The target is a DUF306 domain-containing protein from Terasakiella.

Target sequence: MKFRFSFLVGACFTLIACDGPTAAENQTVNPWVKAAQNGVEFRGIGNEPPWIVELSAGKMVLLTGYDKNRTEQPYVVNGLSYYTQDYTITKGLGPCHDSMSGEEFKFSVTIQSEHETLKGCGRDLR

Starting minibinder sequence: QSEEELLERLRRLFSGAFPKLFEEFLRAAARASAGKSLREKLEEFAKSTKNKSFKRFVFSRILQ

Folding the sequences together gives this model.
């Protein structure tokens, strides 16, 4: 008989749960892959200041302030520009090289609001 | 009518991203002189509003 005593092992696993976050839950999932799995169709990033924009069907999510500010707004589209209540997001022709990693992206991204313009790079995720 | 068809298209275009501004436009259009077209009223409203994203959308879609 094996180890069908998962209970004995189960008790050990209970102790492991007390050790805080498990590595499996904190594994390094590529954030671009995770966004695509969550239905994001376009993702853009910038670095000075840092920001992330994600466009899903009809919805924009924008992270600013080192992820302290999350804004979620519906959009309408015309061509390569996406318009929300407070933002205009424009995909420009690339190639675009991310200023921090040097990674090449198909699109440049400009995000305009009443107070600032953010610039960076992005790609379609489908 | 042509203007009613345009208004219904504008309602559909704005209902997702700019519902409050569209309501403000309808109220402003109702107060405006009868001699202006719906397009002229929308352009004037967009010029007077402070919302830059709305202005960019109106001028990119209406004035193409």
């Amino acid at each position: 008989m094996k180890f069908r005593f998962s209970f004995l092992v189960g008790a050990c696993f209970t102790l492991i749960a007390c050790d805080g976050p498990t590595a499996a839950e904190n594994q390094t999932v590529n954030p671009w892959v995770k966004a695509a799995q969550n239905g994001v169709e376009f993702r853009g990033i910038g670095n000075e200041p840092p920001w992330i924009v994600e466009l899903s069907a009809g919805k924009m999510v924008l992270l600013t302030g080192y992820d302290k500010n999350r804004t979620e707004q519906p959009y309408v589209v015309n061509g390569l520009s996406y318009y929300t209540q407070d933002y205009t997001i424009t995909k420009g022709l690339g190639p675009c090289h991310d200023s921090m990693s040097g990674e090449e992206f198909k699109f440049s991204v400009t995000i305009q609001s009443e107070h600032e313009t953010l610039k960076g790079c992005g790609r379609d995720l489908r | 009518q042509s203007e009613e068809e345009l208004l219904e298209r504008l309602r559909r275009l704005f209902s997702g991203a700019f519902p409050k501004l569209f309501e403000e436009f309808l109220r402003a259009a109702a107060r405006a002189s009868a001699g202006k077209s719906l397009r002229e009223k929308l352009e004037e409203f967009a010029k007077s509003t402070k919302n830059k994203s709305f202005k960019r959308f109106v001028f990119s879609r209406i004035l193409q």

All structures and reported effects are computed predictions, not measurements.

In round 1, the Ser53Phe/Arg61Pro variant is predicted to bind much less tightly than the starting design, the initial baseline. Binder Ser53, in helix 4, hydrogen bonds to target Thr88 and the backbone of Thr84 and Tyr87, while binder Arg61 only grazes Val77 and Asn78. The variant cannot be placed reliably. Phenylalanine cannot make the serine's side-chain bonds and proline tends to disrupt helices, so either could be responsible.

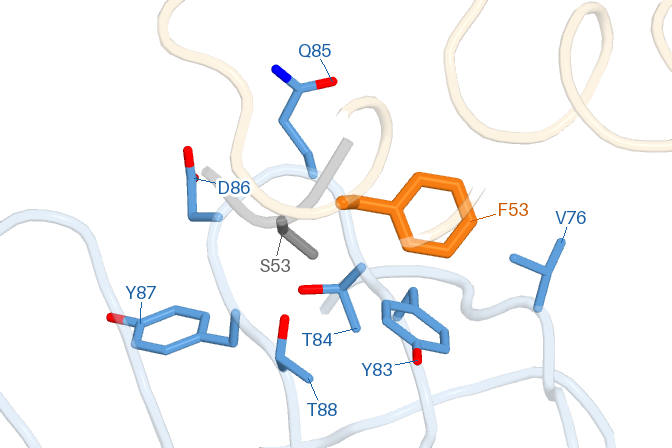
Ser53Phe overlaid on the baseline pose near target Thr84, Tyr87 and Thr88, with the old side chain gray, the new one orange and target residues blue. Only one of the repeated predictions is pictured each time, with dashes for its possible hydrogen bonds; the text goes by what most predictions agree on, which may be fewer bonds.

In round 2, Phe18His/Lys50Arg weakens predicted binding. Both are binder loop positions: Phe18 rests against target Tyr83, Thr84 and Gln85, and Lys50 lies at the edge of the site near Glu114. No dependable pose emerges. Arginine keeps the lysine's charge, so the smaller, more polar ring of histidine is the likelier cause, although the two are not separated.

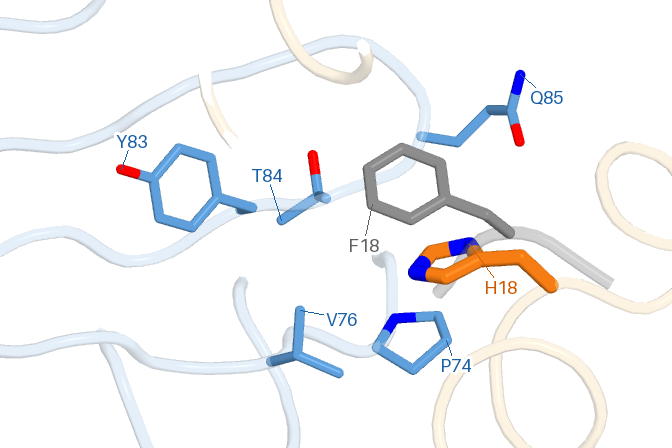
Phe18His overlaid on the baseline pose near target Tyr83, Thr84 and Gln85.

Round 3 tests Lys50Arg/Asn51Asp, and the predicted verdict is a severely impaired binder. Binder Asn51, in a loop, hydrogen bonds to the backbone of target Gln85. Aspartate has the same shape but lacks the amide donor and would bring negative charge near target Asp86. The variant's position is uncertain, and Lys50Arg, shared with round 2, may also contribute.

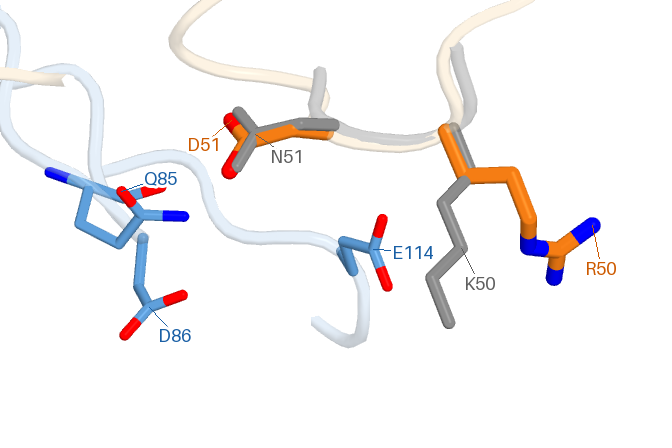
Lys50Arg/Asn51Asp overlaid on the baseline pose near target Gln85, Asp86 and Glu114.

In round 4, the prediction places Leu21Gln/Ser53Asn far above the baseline. Binder position 21, in helix 2, only brushes target Gln85 before and after. Asn53 keeps the serine's hydrogen bond to Thr88, now bonds to the backbone of Gln85, Asp86 and Thr88 instead of Thr84 and Tyr87, and packs against Tyr87. An amide both donates and accepts hydrogen bonds, which plausibly suits this exposed backbone, though Gln21 may share the credit.

Nearby, binder Phe18 gains contact with target Val76 as Ala17 loses it, and Arg61 bonds to the Val77 backbone. Binder Arg56 stops packing against Thr88 and Gln112. Both replacements enter the baseline.

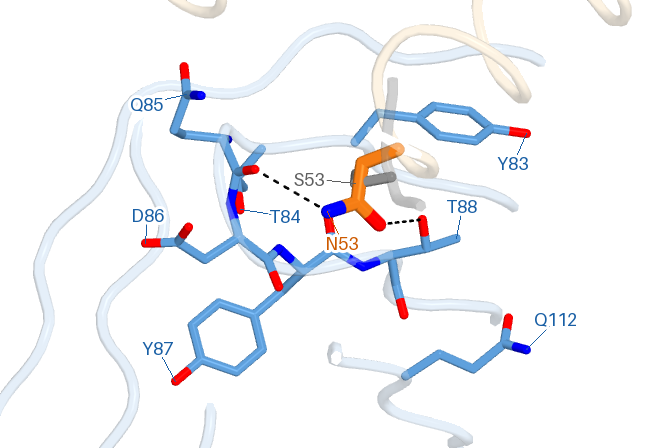
Ser53Asn beside target Gln85, Asp86, Tyr87 and Thr88.

In round 5, the Gln21Val/Arg56Ile variant is expected to bind far less tightly than the baseline. Binder Arg56, in helix 4, lies against target Tyr83 and hydrogen bonds to Thr88, whereas Gln21 is peripheral. The modelled placement is unreliable. Isoleucine has neither the reach nor the polar tip of arginine, making it the more likely source of the loss.

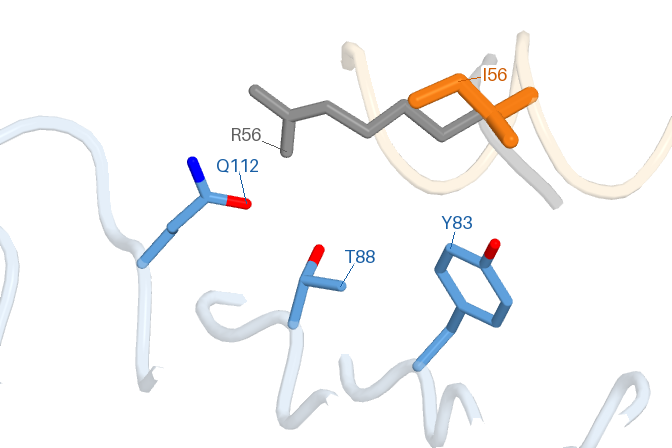
Arg56Ile beside target Tyr83, Thr88 and Gln112.

In round 6, Leu13Phe/Asn53Tyr sharply weakens computed binding. Binder Leu13, in helix 1, makes only marginal contact with target Val76, and no clear binding mode is found for the variant. Tyrosine may be too bulky for the spot where Asn53 meets the target backbone, as phenylalanine may be in round 1. The larger residue at 13 could also disturb the binder's own packing.

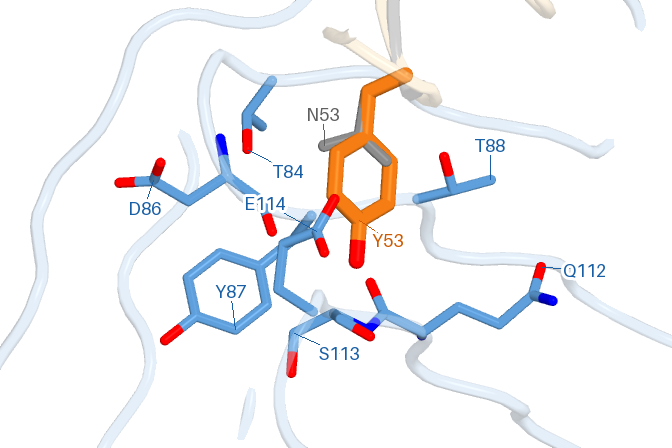
Asn53Tyr overlaid on the baseline pose near target Asp86, Tyr87 and Thr88.

For Ala17Leu/Phe57Tyr in round 7, the prediction is a greatly impaired binder. Binder Ala17 sits in a loop against target Pro74 and Tyr75, and Phe57, in helix 4, covers Val76 and Tyr83. The variant has no trustworthy pose. Both replacements enlarge side chains already in contact, so crowding is plausible, and the added hydroxyl may be poorly suited to this largely nonpolar patch.

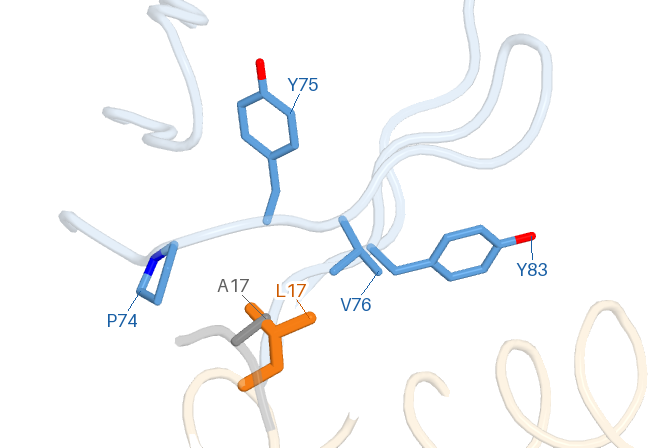
Ala17Leu beside target Pro74, Tyr75 and Val76.

In round 8, Arg9Glu/Arg61Lys is computed to lie above the baseline. Binder position 9, in helix 1, has no persistent target contact with either residue. Lys61 keeps the arginine's packing against target Asn78 but gives up its hydrogen bond to the Val77 backbone. These contacts do not explain the gain, which might instead involve overall charge or helix stability. Both replacements are carried forward.

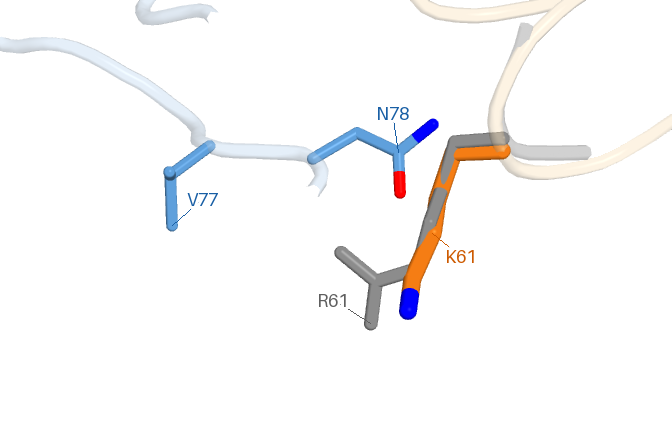
Arg61Lys beside target Val77 and Asn78.

The Asn53Gln/Phe57Arg variant of round 9 is predicted to bind much more weakly than the baseline, in which binder Asn53 bonds to target Thr88 and the backbone of Gln85 and Thr88. The variant's orientation is unresolved. Glutamine keeps the amide but may overshoot these partners, while arginine puts a charge where Phe57 covers target Val76 and Tyr83.

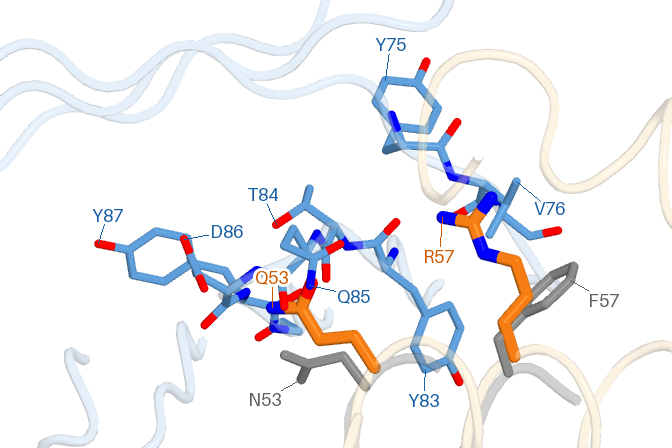
Asn53Gln/Phe57Arg overlaid on the baseline pose near target Val76, Tyr83, Gln85 and Thr88.

In round 10, Arg56Val/Lys61Ser greatly reduces predicted binding. Binder Val56 still touches target Tyr83 but cannot hydrogen bond to Thr88. Ser61 adds a hydrogen bond to target Asn78, while neighboring Ser60 loses its own bonds to that residue. Binder Asn53 also trades the Thr88 backbone for that of Thr84. The new bond apparently does not offset the disruption along helix 4.

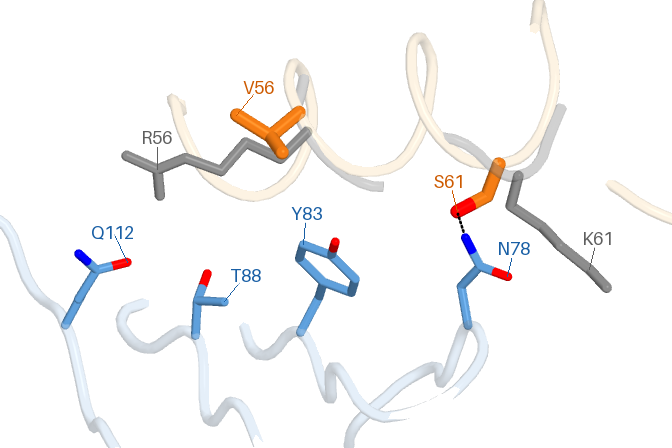
Arg56Val/Lys61Ser beside target Asn78, Tyr83 and Thr88.

Round 11 introduces Phe18Gln/Asn53Met, modelled as a much poorer binder. No convincing complex is obtained. Glutamine removes the binder ring that lies against target Val76, Tyr83, Thr84 and Gln85, and methionine removes the amide that bonds around Gln85 and Thr88. A polar group thus lands at a packing site and a nonpolar one at a hydrogen-bonding site, and either mismatch could suffice.

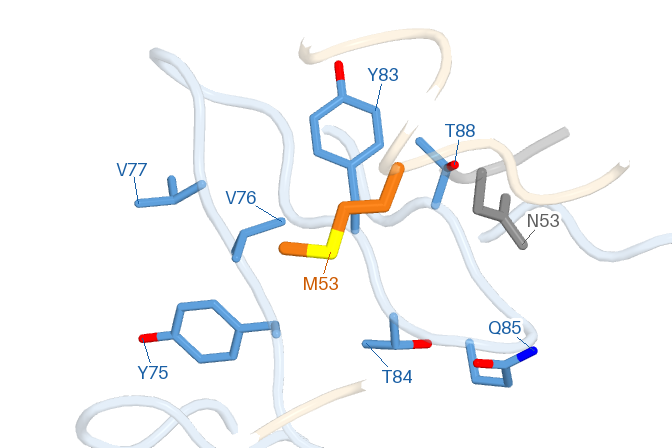
Asn53Met overlaid on the baseline pose near target Thr84, Gln85 and Thr88.

In round 12, the prediction puts Phe57Tyr/Ser60Gln well below the baseline. Binder Tyr57 retains target Val76 and Tyr83 and also reaches Asn78. Gln60 bonds to Tyr83, abandoning the serine's bonds to Asn78. Elsewhere in the binder, Ala17 moves from target Pro74 to Val76, Phe18 loses Val76, and Gln21 bonds to Gln85 as Asn53 releases that residue's backbone. The larger side chains seem to shift the binder into a less favorable fit.

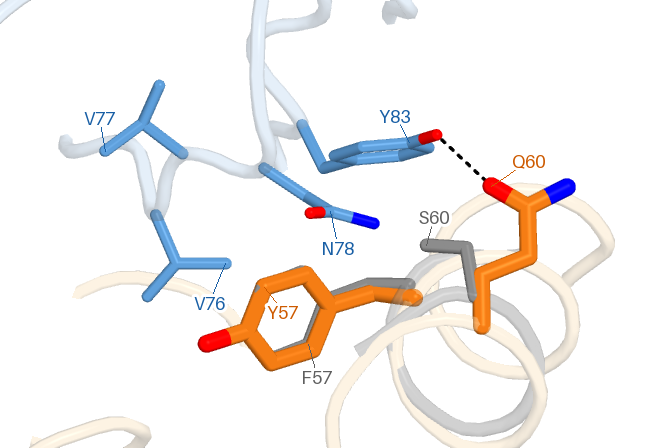
Phe57Tyr/Ser60Gln beside target Val76, Asn78 and Tyr83.

In round 13, the Phe14Asn/Phe57Leu variant has far lower predicted affinity than the baseline and no well-defined pose. Binder Phe14, in helix 1, scarcely reaches target Val76, so asparagine may matter more to the binder's own hydrophobic packing. Leucine keeps position 57 nonpolar but lacks the flat aromatic face that phenylalanine presents to target Val76 and Tyr83.

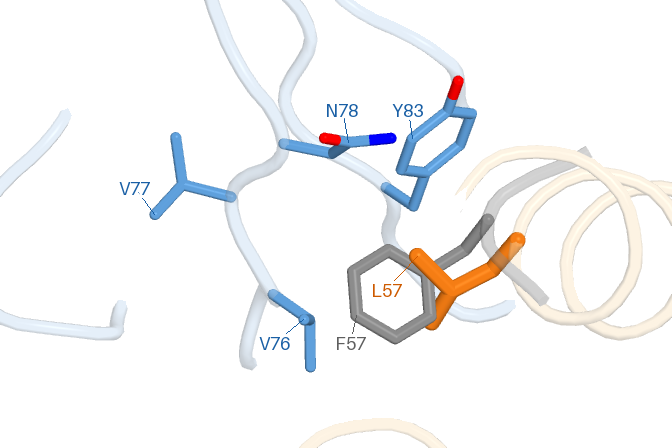
Phe57Leu beside target Val76 and Tyr83.

In round 14, Phe18Tyr/Leu63Phe strongly weakens expected binding. Binder Leu63, in the terminal loop, makes no lasting contact with the target, whereas Phe18 packs across Val76 and Tyr83 to Gln85. The variant is not placed with confidence. There may be no room for a hydroxyl on the Phe18 ring, although an indirect effect of Phe63 remains possible.

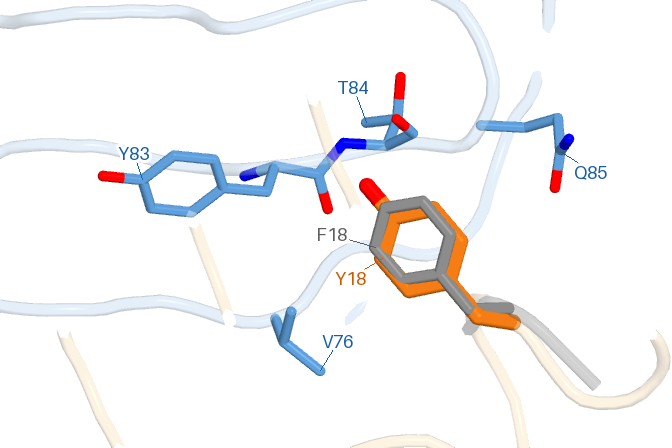
Phe18Tyr overlaid on the baseline pose near target Val76, Tyr83, Thr84 and Gln85.

The predicted verdict on Phe18Val/Phe57Leu in round 15 is a heavily impaired binder. Both binder rings that meet target Val76 and Tyr83 give way to smaller aliphatic groups, and the model finds no settled arrangement. Hydrophobic character alone appears insufficient, probably because less of the patch is covered. As in round 13, the effect of Leu57 is not isolated.

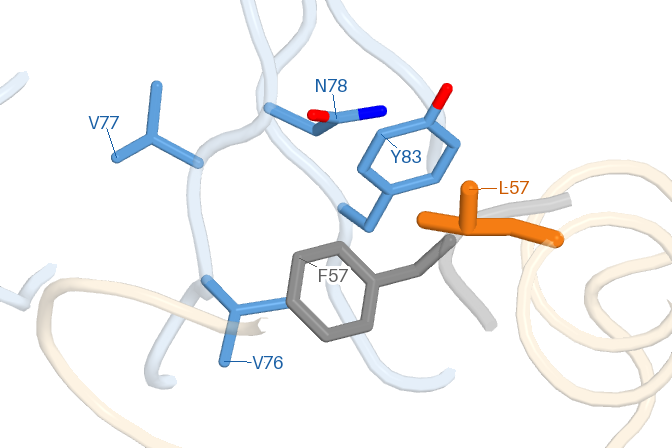
Phe57Leu beside target Val76, Asn78 and Tyr83.

In round 16, Asn51Leu/Lys61Asn falls far below the baseline in predicted binding. Binder Leu51 packs against target Gln85 but loses the bond to its backbone. Asn61 packs against and hydrogen bonds to Asn78 and Tyr83. Binder Lys52 now meets Glu114 and Asn53 bonds to the Thr84 backbone, but Phe18 loses Val76 and Gln85, and Ala17 slips from Pro74 to Val76. The added contacts seem not to compensate for looser anchoring by the binder loops.

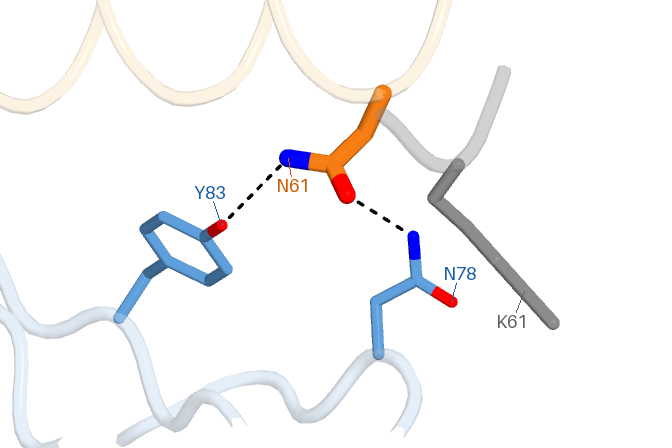
Lys61Asn beside target Asn78 and Tyr83.

In round 17, the Asn53Val/Lys61Tyr variant is computed to bind much less tightly than the baseline. Binder Val53 packs against target Tyr83, Asp86 and Tyr87 but makes none of the asparagine's hydrogen bonds. Tyr61 rests on Asn78 as lysine does. Binder Ser60 loses its side-chain bond to Asn78, and Ala17 leaves Pro74. Exchanging polar bonds for packing at 53 is the likeliest explanation.

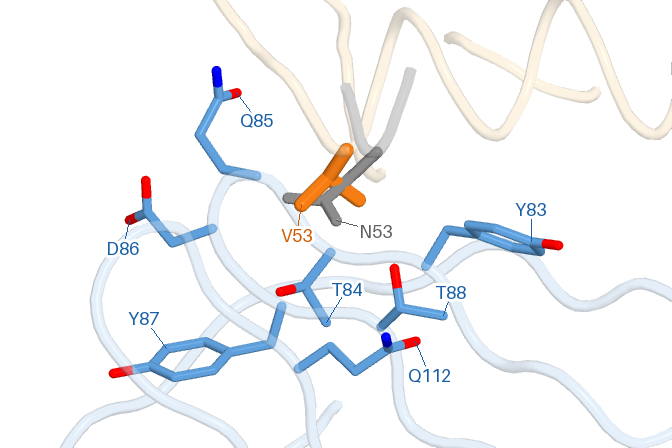
Asn53Val beside target Tyr83, Asp86, Tyr87 and Thr88.

In round 18, Ala17Leu/Asn53Asp causes a large drop in predicted binding, and the pose is uncertain. Aspartate matches the size of binder Asn53 but cannot donate hydrogen bonds to backbone carbonyls, and its charge would lie near target Asp86. Leu17, also present in round 7, may again crowd target Pro74 and Tyr75.

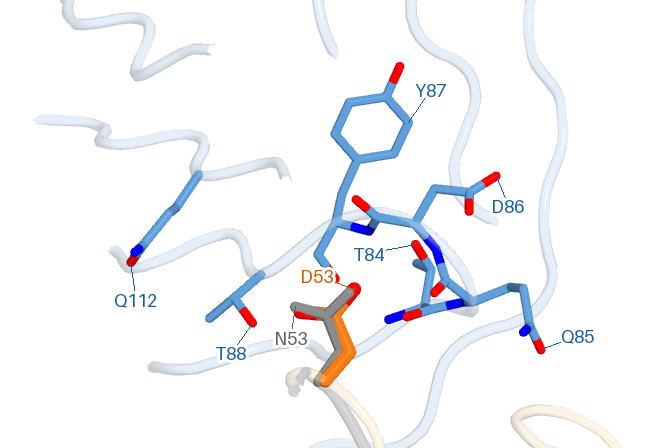
Asn53Asp overlaid on the baseline pose near target Gln85, Asp86 and Thr88.

Round 19 tests Arg56His/Phe57Gln, for which the prediction is a much weaker binder. These adjacent binder residues both lie against target Tyr83 in the baseline, and the variant yields no reliable complex. Histidine may be too short to reproduce the arginine's bond to Thr88, while glutamine offers a polar amide to a surface otherwise covered by an aromatic ring.

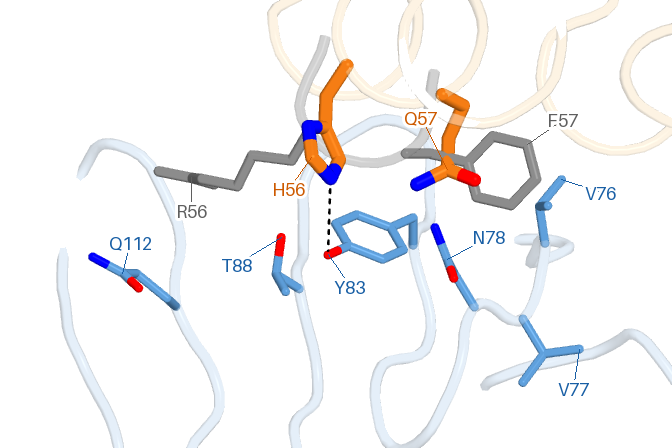
Arg56His/Phe57Gln beside target Val76, Tyr83 and Thr88.

The best design overall is the round 8 baseline, Arg9Glu/Leu21Gln/Ser53Asn/Arg61Lys. Its interface is modelled with confidence, and it is predicted to bind far better than the starting design.

Final sequence: QSEEELLEELRRLFSGAFPKQFEEFLRAAARASAGKSLREKLEEFAKSTKNKNFKRFVFSKILQ

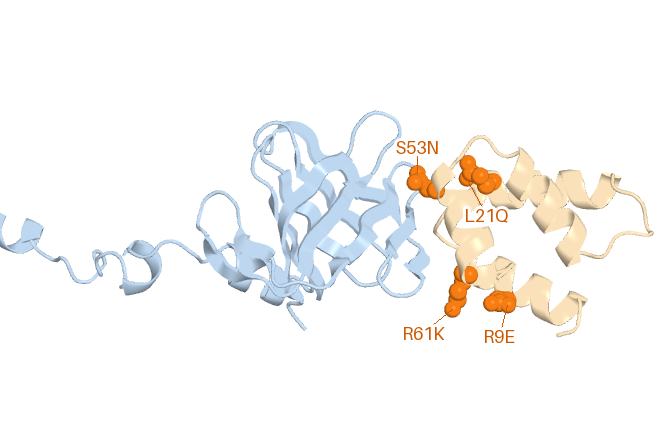
The final complex, with the target pale blue, the binder pale orange and side chains that differ from the start as orange spheres.

Because every round pairs replacements, preferences at single positions remain inferences. The predictions favor a binder that covers target Val76 and Tyr83 with phenylalanines at 18 and 57, and keeps a small alanine at 17 against Pro74 and Tyr75. Around this packing they favor hydrogen bonds of suitable reach: Asn51 to the Gln85 backbone, Asn53 to Thr88 and the nearby backbone, Arg56 to Thr88 while lying against Tyr83, and Ser60 to Asn78. Lys61 packs against Asn78, and Glu9 and Gln21 are retained without a clear interface role.

The predictions argue against aliphatic, polar or hydroxyl-bearing substitutes for the interface phenylalanines, extra bulk at 17 or 60, and shorter side chains at 56. They also disfavor acidic or nonpolar residues at 51 and 53, longer or aromatic ones at 53, and proline in helix 4. New contacts at 61 bring no predicted benefit in variants that also lose these central interactions.